Designing a minibinder against bacterial chorismate mutase

The target was a bacterial chorismate mutase, with this sequence: MTVVCRGVRGATTVENDTREEILAATEELLELMIAANGLQADDVASVIFTTTPDLVSEYPALAARKLGWLDTALLCGHEMKVPHGLQKCIRILVYWNTAKSIKEIQHIYIKEAVTLRPDKAASAAGRGAGGVSPHSLSSSRNG

The starting binder had this sequence: SNELWSELFALLFIYIKKNNPSDEEMRKQFRENYKEVMESLEEEYGEKLKELSEEEKEEMFREILSRIREYLSSR

Co-folded model of the target and the binder:
Amino acid sequence: MTVVCRGVRGATTVENDTREEILAATEELLELMIAANGLQADDVASVIFTTTPDLVSEYPALAARKLGWLDTALLCGHEMKVPHGLQKCIRILVYWNTAKSIKEIQHIYIKEAVTLRPDKAASAAGRGAGGVSPHSLSSSRNG
Amino acid sequence: SNELWSELFALLFIYIKKNNPSDEEMRKQFRENYKEVMESLEEEYGEKLKELSEEEKEEMFREILSRIREYLSSR
């Protein structure tokens, strides 16, 4: 089996812009990505963390260091400020050296970020064009 | 079914890490106390769930539990 570089996607949300919530949510999300895929730090080329611009209280990459990924190349940034985009969102992109096929990669979306999964995003866009308001989706679903 | 597997994995991982239940307790909790989650999964994945026998659902549950326990025991 040939080792190639695969991307692993994850996303989650927090309720408040605090250091504690950002770190806890990022650690939770990264741990899920590790467990679901069998990630080992030595096989990870790099990790990119983004937050929406409303989250500024801490670097989410500190969660990876807390999990023992001390030698891994980590980068934090803000994602694009899109007016209709999900708020208070943390995303993780892991670049993983693995023999797994692209279809075997387990992408993790939790809390409010479940709406960002490609299958849900495509369905919501079709239904939204048909008549569901953004306020209705944001106020009641949480998922 | 990757999406179903991943969503179920995340729900079970979070629950197990928080509560540390036995296998028997976990199966009971899954059937009785995750009603809203199962309803959501049926709403979203109903066609895929109908394609799986009860045996296949149980095997998926066992596989997920095994992976979670292996990870947690190695920490």
């Amino acid at each position: 089996m040939t080792v190639v570089c695969r991307g692993v996607r994850g996303a989650t949300t927090v309720e408040n812009d605090t250091r504690e919530e950002i770190l806890a949510a990022t650690e939770e999300l990264l741990e899920l990505m590790i467990a679901a895929n069998g990630l080992q730090a030595d096989d990870v080329a790099s990790v990119i963390f983004t937050t929406t611009p409303d989250l500024v209280s801490e670097y989410p990459a500190l969660a990876a260091r807390k999990l023992g990924w001390l030698d891994t190349a980590l980068l934090c940034g803000h994602e694009m400020k899109v007016p209709h985009g999900l708020q208070k969102c943390i995303r993780i992109l892991v670049y993983w050296n693995t023999a797994k096929s692209i279809k075997e990669i387990q992408h993790i979306y939790i809390k409010e970020a479940v709406t960002l999964r490609p299958d849900k995003a495509a369905s919501a866009a079709g239904r939204g064009a048909g008549g569901v308001s953004p306020h209705s989706l944001s106020s009641s679903r949480n998922g | 079914s990757n999406e179903l597997w991943s969503e179920l994995f995340a729900l079970l991982f979070i629950y197990i890490k928080k509560n540390n239940p036995s296998d028997e307790e976990m199966r009971k909790q899954f059937r009785e106390n995750y009603k809203e989650v199962m309803e959501s999964l049926e709403e979203e994945y109903g066609e895929k769930l109908k394609e799986l026998s009860e045996e296949e659902k149980e095997e998926m549950f066992r596989e997920i539990l095994s992976r979670i326990r292996e990870y947690l025991s190695s920490r």

All structures and outcomes described here were predicted by a model, and none was measured in an experiment.

The first step mutated binder phenylalanine 9 to valine and arginine 67 to aspartate. Phe9 had rested against target Leu32, Ala35 and Ala36, and Arg67 had hydrogen bonded to the Ala36 backbone. With these mutations applied, binding was predicted to weaken greatly, and the starting design was kept. The variant could not be placed reliably on the target. Valine may have been too small for the nonpolar patch, and aspartate could not donate arginine's hydrogen bond, but the effects were not separated.

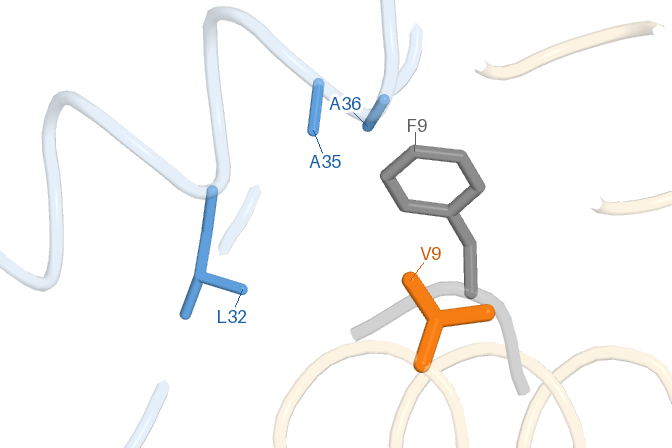
Binder phenylalanine 9 (gray) to valine (orange), with target Leu32, Ala35 and Ala36 in blue. Here and below, any dashes link polar atoms that lie close in one sampled model; the text goes by what most predictions agree on, which may be fewer bonds.

Step 2 mutated binder glutamate 44 to phenylalanine and arginine 67 to lysine. Glu44 had formed salt bridges with target Arg117 and Lys120, close to the like-charged Asp119, while Arg67 bonded to the target's Ala36 backbone. The variant was expected to bind about as tightly as the starting design and was not kept. In a shifted pose, Phe44 lay against target Lys120 and Lys67 against Ala36, and binder Tyr45 lost its hydrogen bond to Arg117. Relief of repulsion may have offset the lost polar contacts.

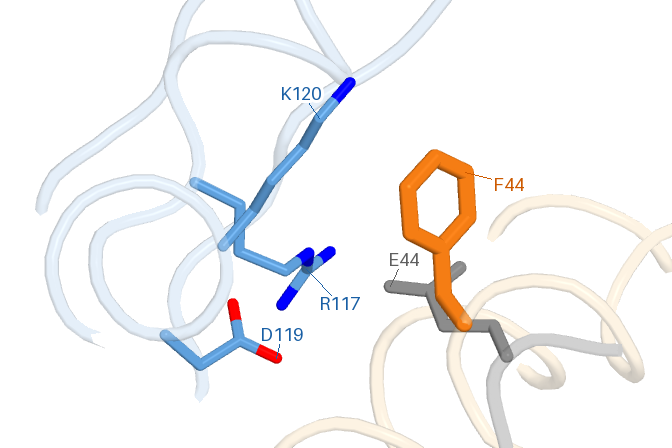
Binder glutamate 44 to phenylalanine, with target Arg117, Asp119 and Lys120.

Step 3 mutated glutamate 3 to aspartate and glutamate 7 to methionine in the binder's first helix. Glu3 had sat near target Asp119, and Glu7 had paired with Arg117. With the starting design as the baseline, the mutations raised predicted affinity, and the variant became the best design so far. The binder shifted, leaving Asp3 near target Asp119 and Met7 against Val132. Removing a charge at position 7 may have helped, although this step did not isolate it.

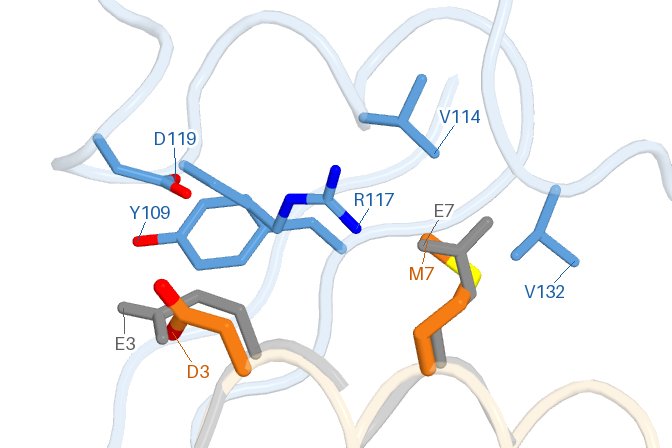
Binder glutamate 7 to methionine and glutamate 3 to aspartate, the old binder overlaid on the new pose, with target Arg117, Asp119 and Val132.

Step 4 mutated binder leucine 11 to phenylalanine, isoleucine 14 to valine and asparagine 19 to isoleucine. Leu11 had touched target Val132 and Leu137, Ile14 had touched Leu32, and Asn19 had no consistent partner. Applied to the best design so far, the set strongly disfavored modelled binding and was dropped. No dependable arrangement emerged, so crowding at position 11 and reduced packing at position 14 remained only possibilities.

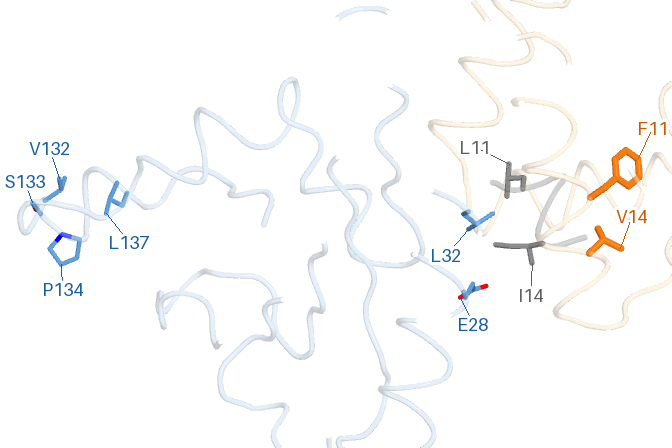
Binder isoleucine 14 to valine and leucine 11 to phenylalanine, with target Leu32, Val132 and Leu137.

Step 5 mutated glutamate 43 to histidine and tyrosine 45 to phenylalanine in the binder's second helix. Glu43 had grazed target Gly130, and Tyr45 had lain against Arg117 and hydrogen bonded to it. The variant's computed binding paralleled that of the best design so far, which was retained. His43 found no lasting contact, while Phe45 stayed against target Arg117, suggesting that the tyrosine hydroxyl had added little.

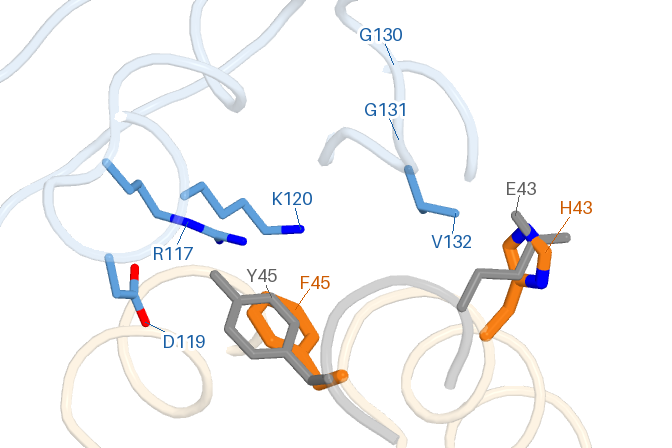
Binder tyrosine 45 to phenylalanine and glutamate 43 to histidine, with target Arg117 and Gly130.

Step 6 mutated binder alanine 10 and glutamate 44, both to asparagine. Ala10 had touched target Leu32, and Glu44 had bridged to Arg117 and Lys120 and touched Gly131. Affinity was predicted to decrease sharply, and the variant was discarded. Asn10 still met target Leu32, but Asn44 only brushed Lys120. The binder moved, its Ser6 losing a bond to the target's His107 backbone and its Ile14 leaving Leu32. A larger, polar residue beside that leucine may have fitted poorly, though the lost salt bridges could also have mattered.

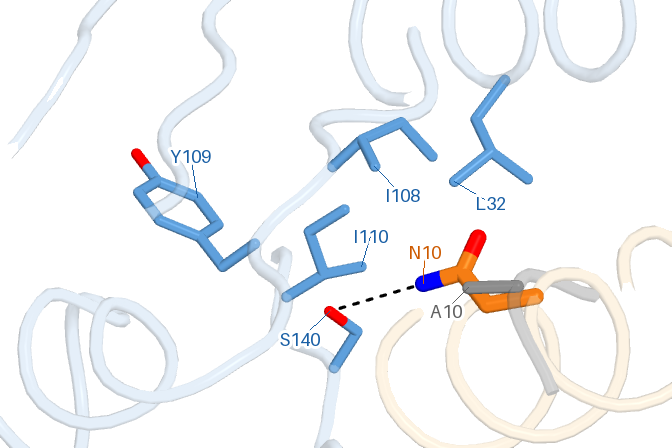
Binder alanine 10 to asparagine, with target Leu32, Ile108 and Ile110.

Step 7 mutated binder aspartate 3 back to glutamate and methionine 7 to glutamine. Asp3 had been near target Asp119, and Met7 against Val132. With both applied, predicted binding persisted about unchanged, and neither was kept. Glu3 touched target Asp119, and Gln7 hydrogen bonded to Arg117 and the Val132 backbone. This variant differed from the start only at position 7, so the earlier gain probably came from replacing Glu7, without any special need for methionine.

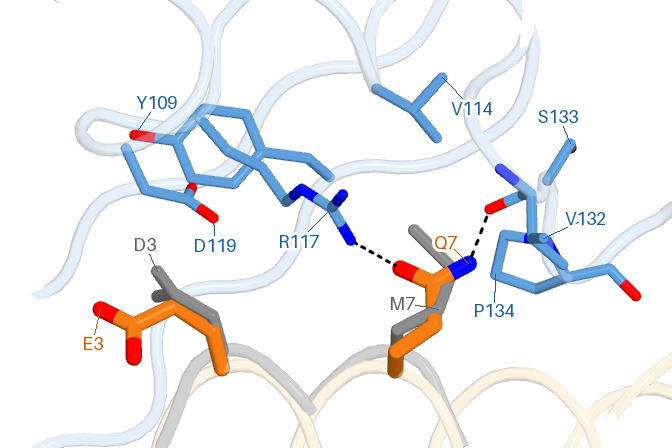
Binder methionine 7 to glutamine and aspartate 3 to glutamate, with target Arg117, Asp119 and Val132.

Step 8 mutated binder aspartate 3 to glutamate, leucine 11 to asparagine and glutamine 29 to glutamate. Asp3 had neighbored target Asp119, Leu11 had contacted Val132 and Leu137, and Gln29 had no regular partner. The variant was expected to bind about as tightly as the best design so far and was set aside. In the altered pose, Glu3 touched target Asp119, Asn11 retained Leu137, and binder Ser6 lost its bond to the His107 backbone. Position 11 apparently did not require a nonpolar side chain.

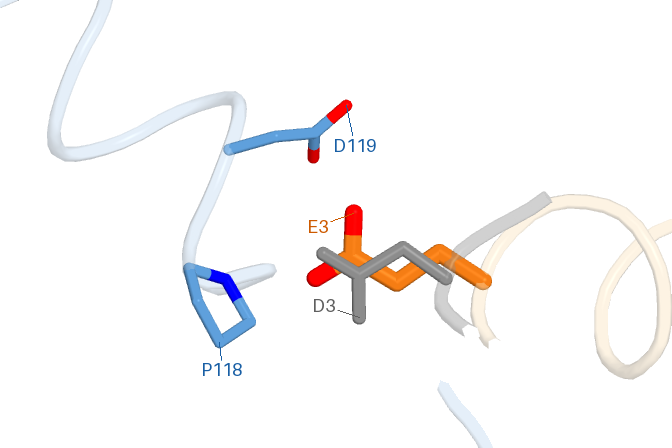
Binder aspartate 3 to glutamate, with target Pro118 and Asp119.

Step 9 mutated binder tryptophan 5 to phenylalanine, asparagine 33 to leucine and tyrosine 45 to glutamate. Trp5 had touched target Ala36 and Gln106, Tyr45 had bonded to Arg117, and Asn33 had no stable contact. Together the mutations greatly raised computed affinity, and all were carried forward in the new best design so far. Phe5 kept target Gln106, Leu33 had no partner, and Glu45 made a salt bridge and a backbone hydrogen bond with target Arg127. The binder shifted, its Ser6 losing a hydrogen bond to Gln106 and its Glu44 the salt bridge to Lys120. The smaller ring or the added acid near basic target residues may have allowed a better fit, but no mutation was tested alone.

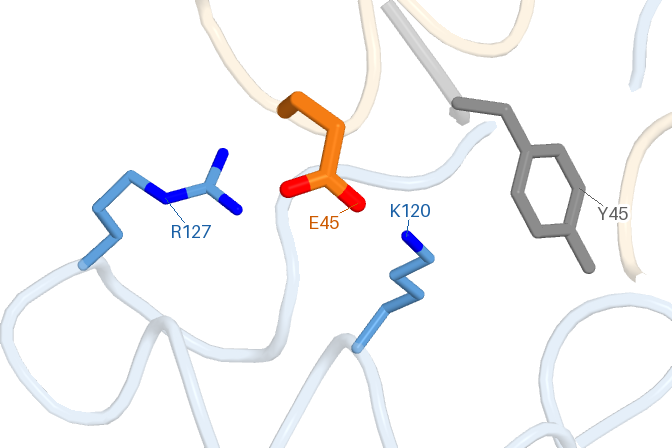
Binder tyrosine 45 to glutamate, the old binder overlaid on the new pose, with target Lys120 and Arg127.

Step 10 mutated binder phenylalanine 5 to tyrosine, methionine 7 to isoleucine and phenylalanine 13 to isoleucine. Phe5 had contacted target Gln106, Phe13 had covered Leu32 and Ala35, and Met7 no longer had a consistent partner. The combination was predicted to disfavor binding heavily and was dropped. The binder's placement became uncertain. Losing the Phe13 ring was one plausible cause, and adding beta-branched residues, which suit helices less well, was another.

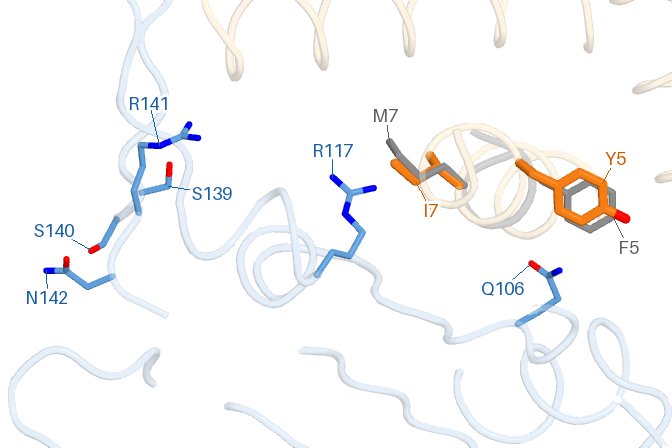
Binder methionine 7 to isoleucine and phenylalanine 5 to tyrosine, with target Gln106, Arg117 and Ser139.

Step 11 mutated binder serine 6 to alanine and glutamate 44 to leucine. Ser6 had lightly touched target Gln106, His107 and Ile108, while Glu44 had a salt bridge with Arg117 and a backbone hydrogen bond with Arg127. In predicted binding, the variant underperformed the best design so far and was not kept. The pose moved, Ala6 kept the same light contacts, and Leu44 only skimmed target Arg117, Lys120 and Ser123. Losing the acid seemed the likelier cause, although the starting design had tolerated its removal.

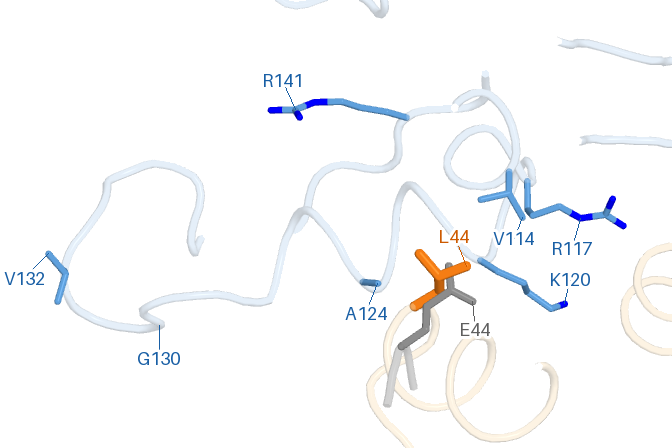
Binder glutamate 44 to leucine, with target Arg117 and Lys120.

Step 12 mutated binder glutamine 29 to glutamate, serine 40 to lysine and glutamate 44 to leucine. Gln29 had no steady partner, Ser40 had touched target His135, and Glu44 had engaged Arg117 and Arg127. Affinity was expected to decrease, and the variant was discarded. Glu29 and Lys40 made no lasting contacts, and Leu44 formed a backbone hydrogen bond with target Lys120. As the binder moved, its Asn2 and Ser6 bonded to target Gln106, and its Glu45 replaced Asp3 in pairing with target Arg117. This second decline with Leu44 suggested that Glu44 had become useful after step 9.

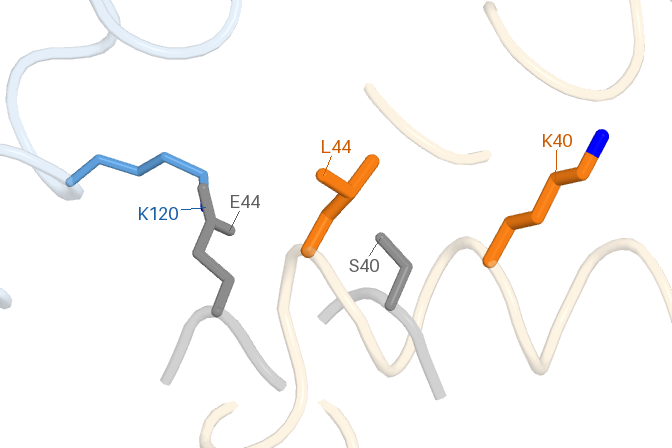
Binder glutamate 44 to leucine and serine 40 to lysine, the old binder overlaid on the new pose, with target Lys120.

Step 13 mutated binder phenylalanine 5 to isoleucine and lysine 17 to methionine. Phe5 had rested on target Gln106, and Lys17 had formed a salt bridge with Glu31. When these were applied, modelled binding weakened greatly, and neither was kept. Ile5 scarcely reached target Gln106 and Met17 had no stable contact, although binder Ser6 gained a bond to Gln106 in the shifted pose. The lost ring, the lost charge pair or both could have been responsible.

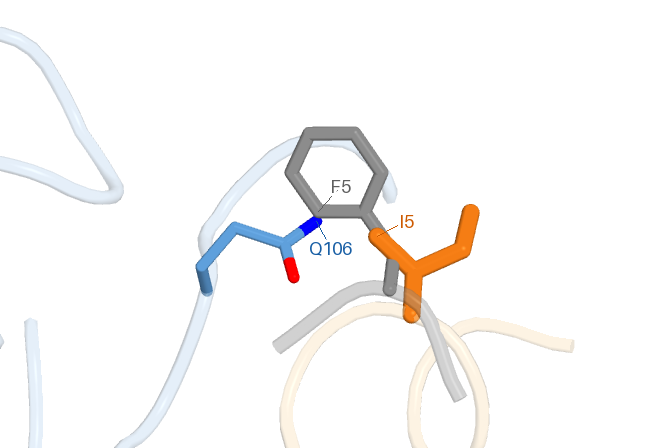
Binder phenylalanine 5 to isoleucine, with target Gln106.

Step 14 mutated binder phenylalanine 5 to asparagine, serine 6 to tyrosine and phenylalanine 9 to tyrosine. Phe5 had met target Gln106, Ser6 had grazed Gln106 through Ile108, and Phe9 had covered Leu32, Ala35 and Ala36. The variant was expected to bind far more weakly than the best design so far and was dropped. No reliable complex was available to explain this. Bulk at position 6, a hydroxyl in the nonpolar patch or the missing ring at position 5 might each have hurt.

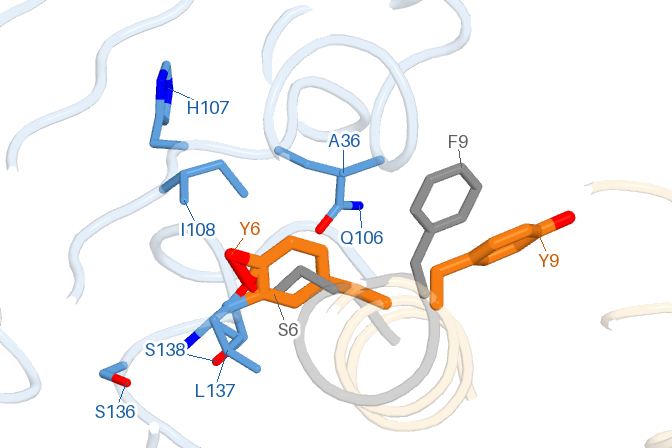
Binder serine 6 and phenylalanine 9, each to tyrosine, with target Ala36, Gln106, His107 and Ile108.

Step 15 mutated binder leucine 11 to glutamine and glutamate 45 to aspartate. Leu11 had just reached target Ser139, and Glu45 had paired with Arg127. The mutations kept predicted affinity near that of the best design so far, which stood. The pose changed, with Gln11 against target Leu137 and Asp45 only brushing Lys120. The salt bridge to target Arg127 therefore appeared dispensable, and unlikely to explain the gain in step 9 by itself.

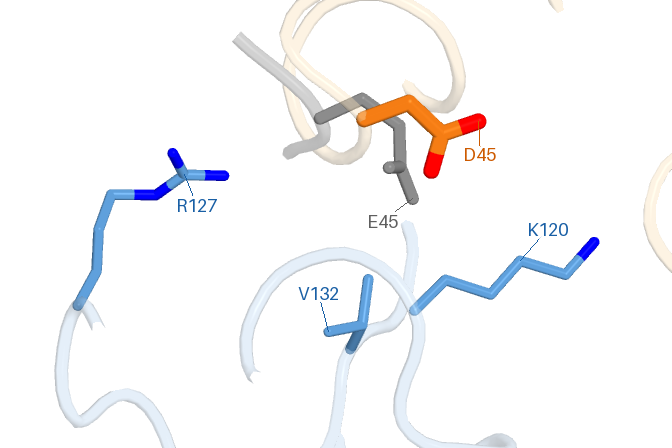
Binder glutamate 45 to aspartate, with target Lys120, Arg127 and Val132.

Step 16 mutated binder aspartate 3 to glutamate and isoleucine 14 to methionine. Asp3 had formed a salt bridge with target Arg117, and Ile14 had touched Leu32. Affinity was predicted to stay about level, and the variant was not adopted. Glu3 kept the bridge but approached target Asp119, and Met14 reached both Leu32 and Ile110. With a shift in pose, binder Asn2 and Ser6 bonded to target Gln106. Repulsion from Asp119 may have cancelled the added contacts.

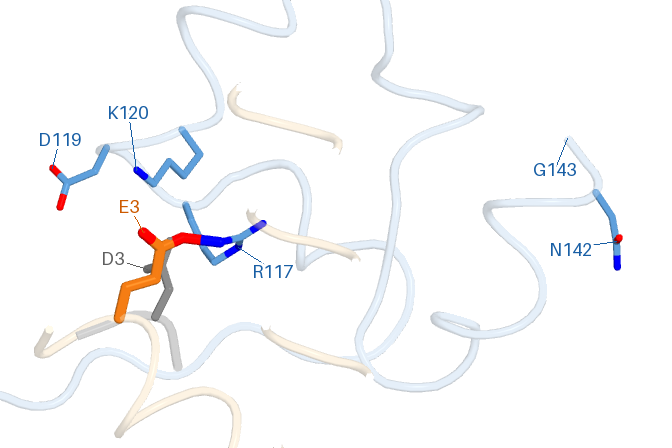
Binder aspartate 3 to glutamate, with target Arg117, Asp119 and Lys120.

The best design overall came from step 9 and was predicted to bind far better than the start, with a confidently modelled interface. It carried Asp3, Phe5, Met7, Leu33 and Glu45 in this sequence: SNDLFSMLFALLFIYIKKNNPSDEEMRKQFRELYKEVMESLEEEEGEKLKELSEEEKEEMFREILSRIREYLSSR

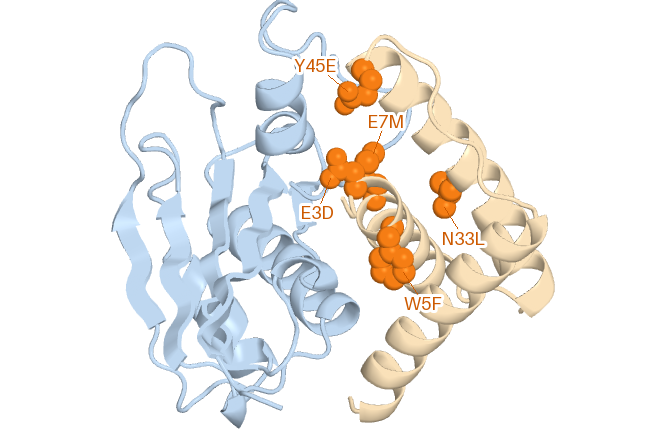
The final complex, with the target pale blue, the binder pale orange and side chains that differ from the start as orange spheres.

The predictions favored a nonpolar face on the binder's first helix, with Phe9, a small Ala10, Phe13 and isoleucine or methionine at 14 covering the patch formed by target Leu32, Ala35 and Ala36. Beside it, they favored binder Phe5 against target Gln106, a small residue at 6, and a positive Lys17 opposite target Glu31. The third helix added hydrogen bonds from binder Arg67 to the target's Ala36 backbone and from the untested Tyr71 to Glu31. Acids at binder positions 3, 44 and 45 complemented target Arg117 and Arg127, with the best support for Glu44 in the final pose. Binder position 7 did better with uncharged methionine or glutamine than with glutamate, and position 11 tolerated polar residues.

The predictions disfavored variants that shrank the nonpolar face or made it more polar, put large rings at binder positions 6 or 11, or removed Phe5, Lys17 or Glu44 from the final design. Those mutations all came in groups, so the case against each alone remained an inference.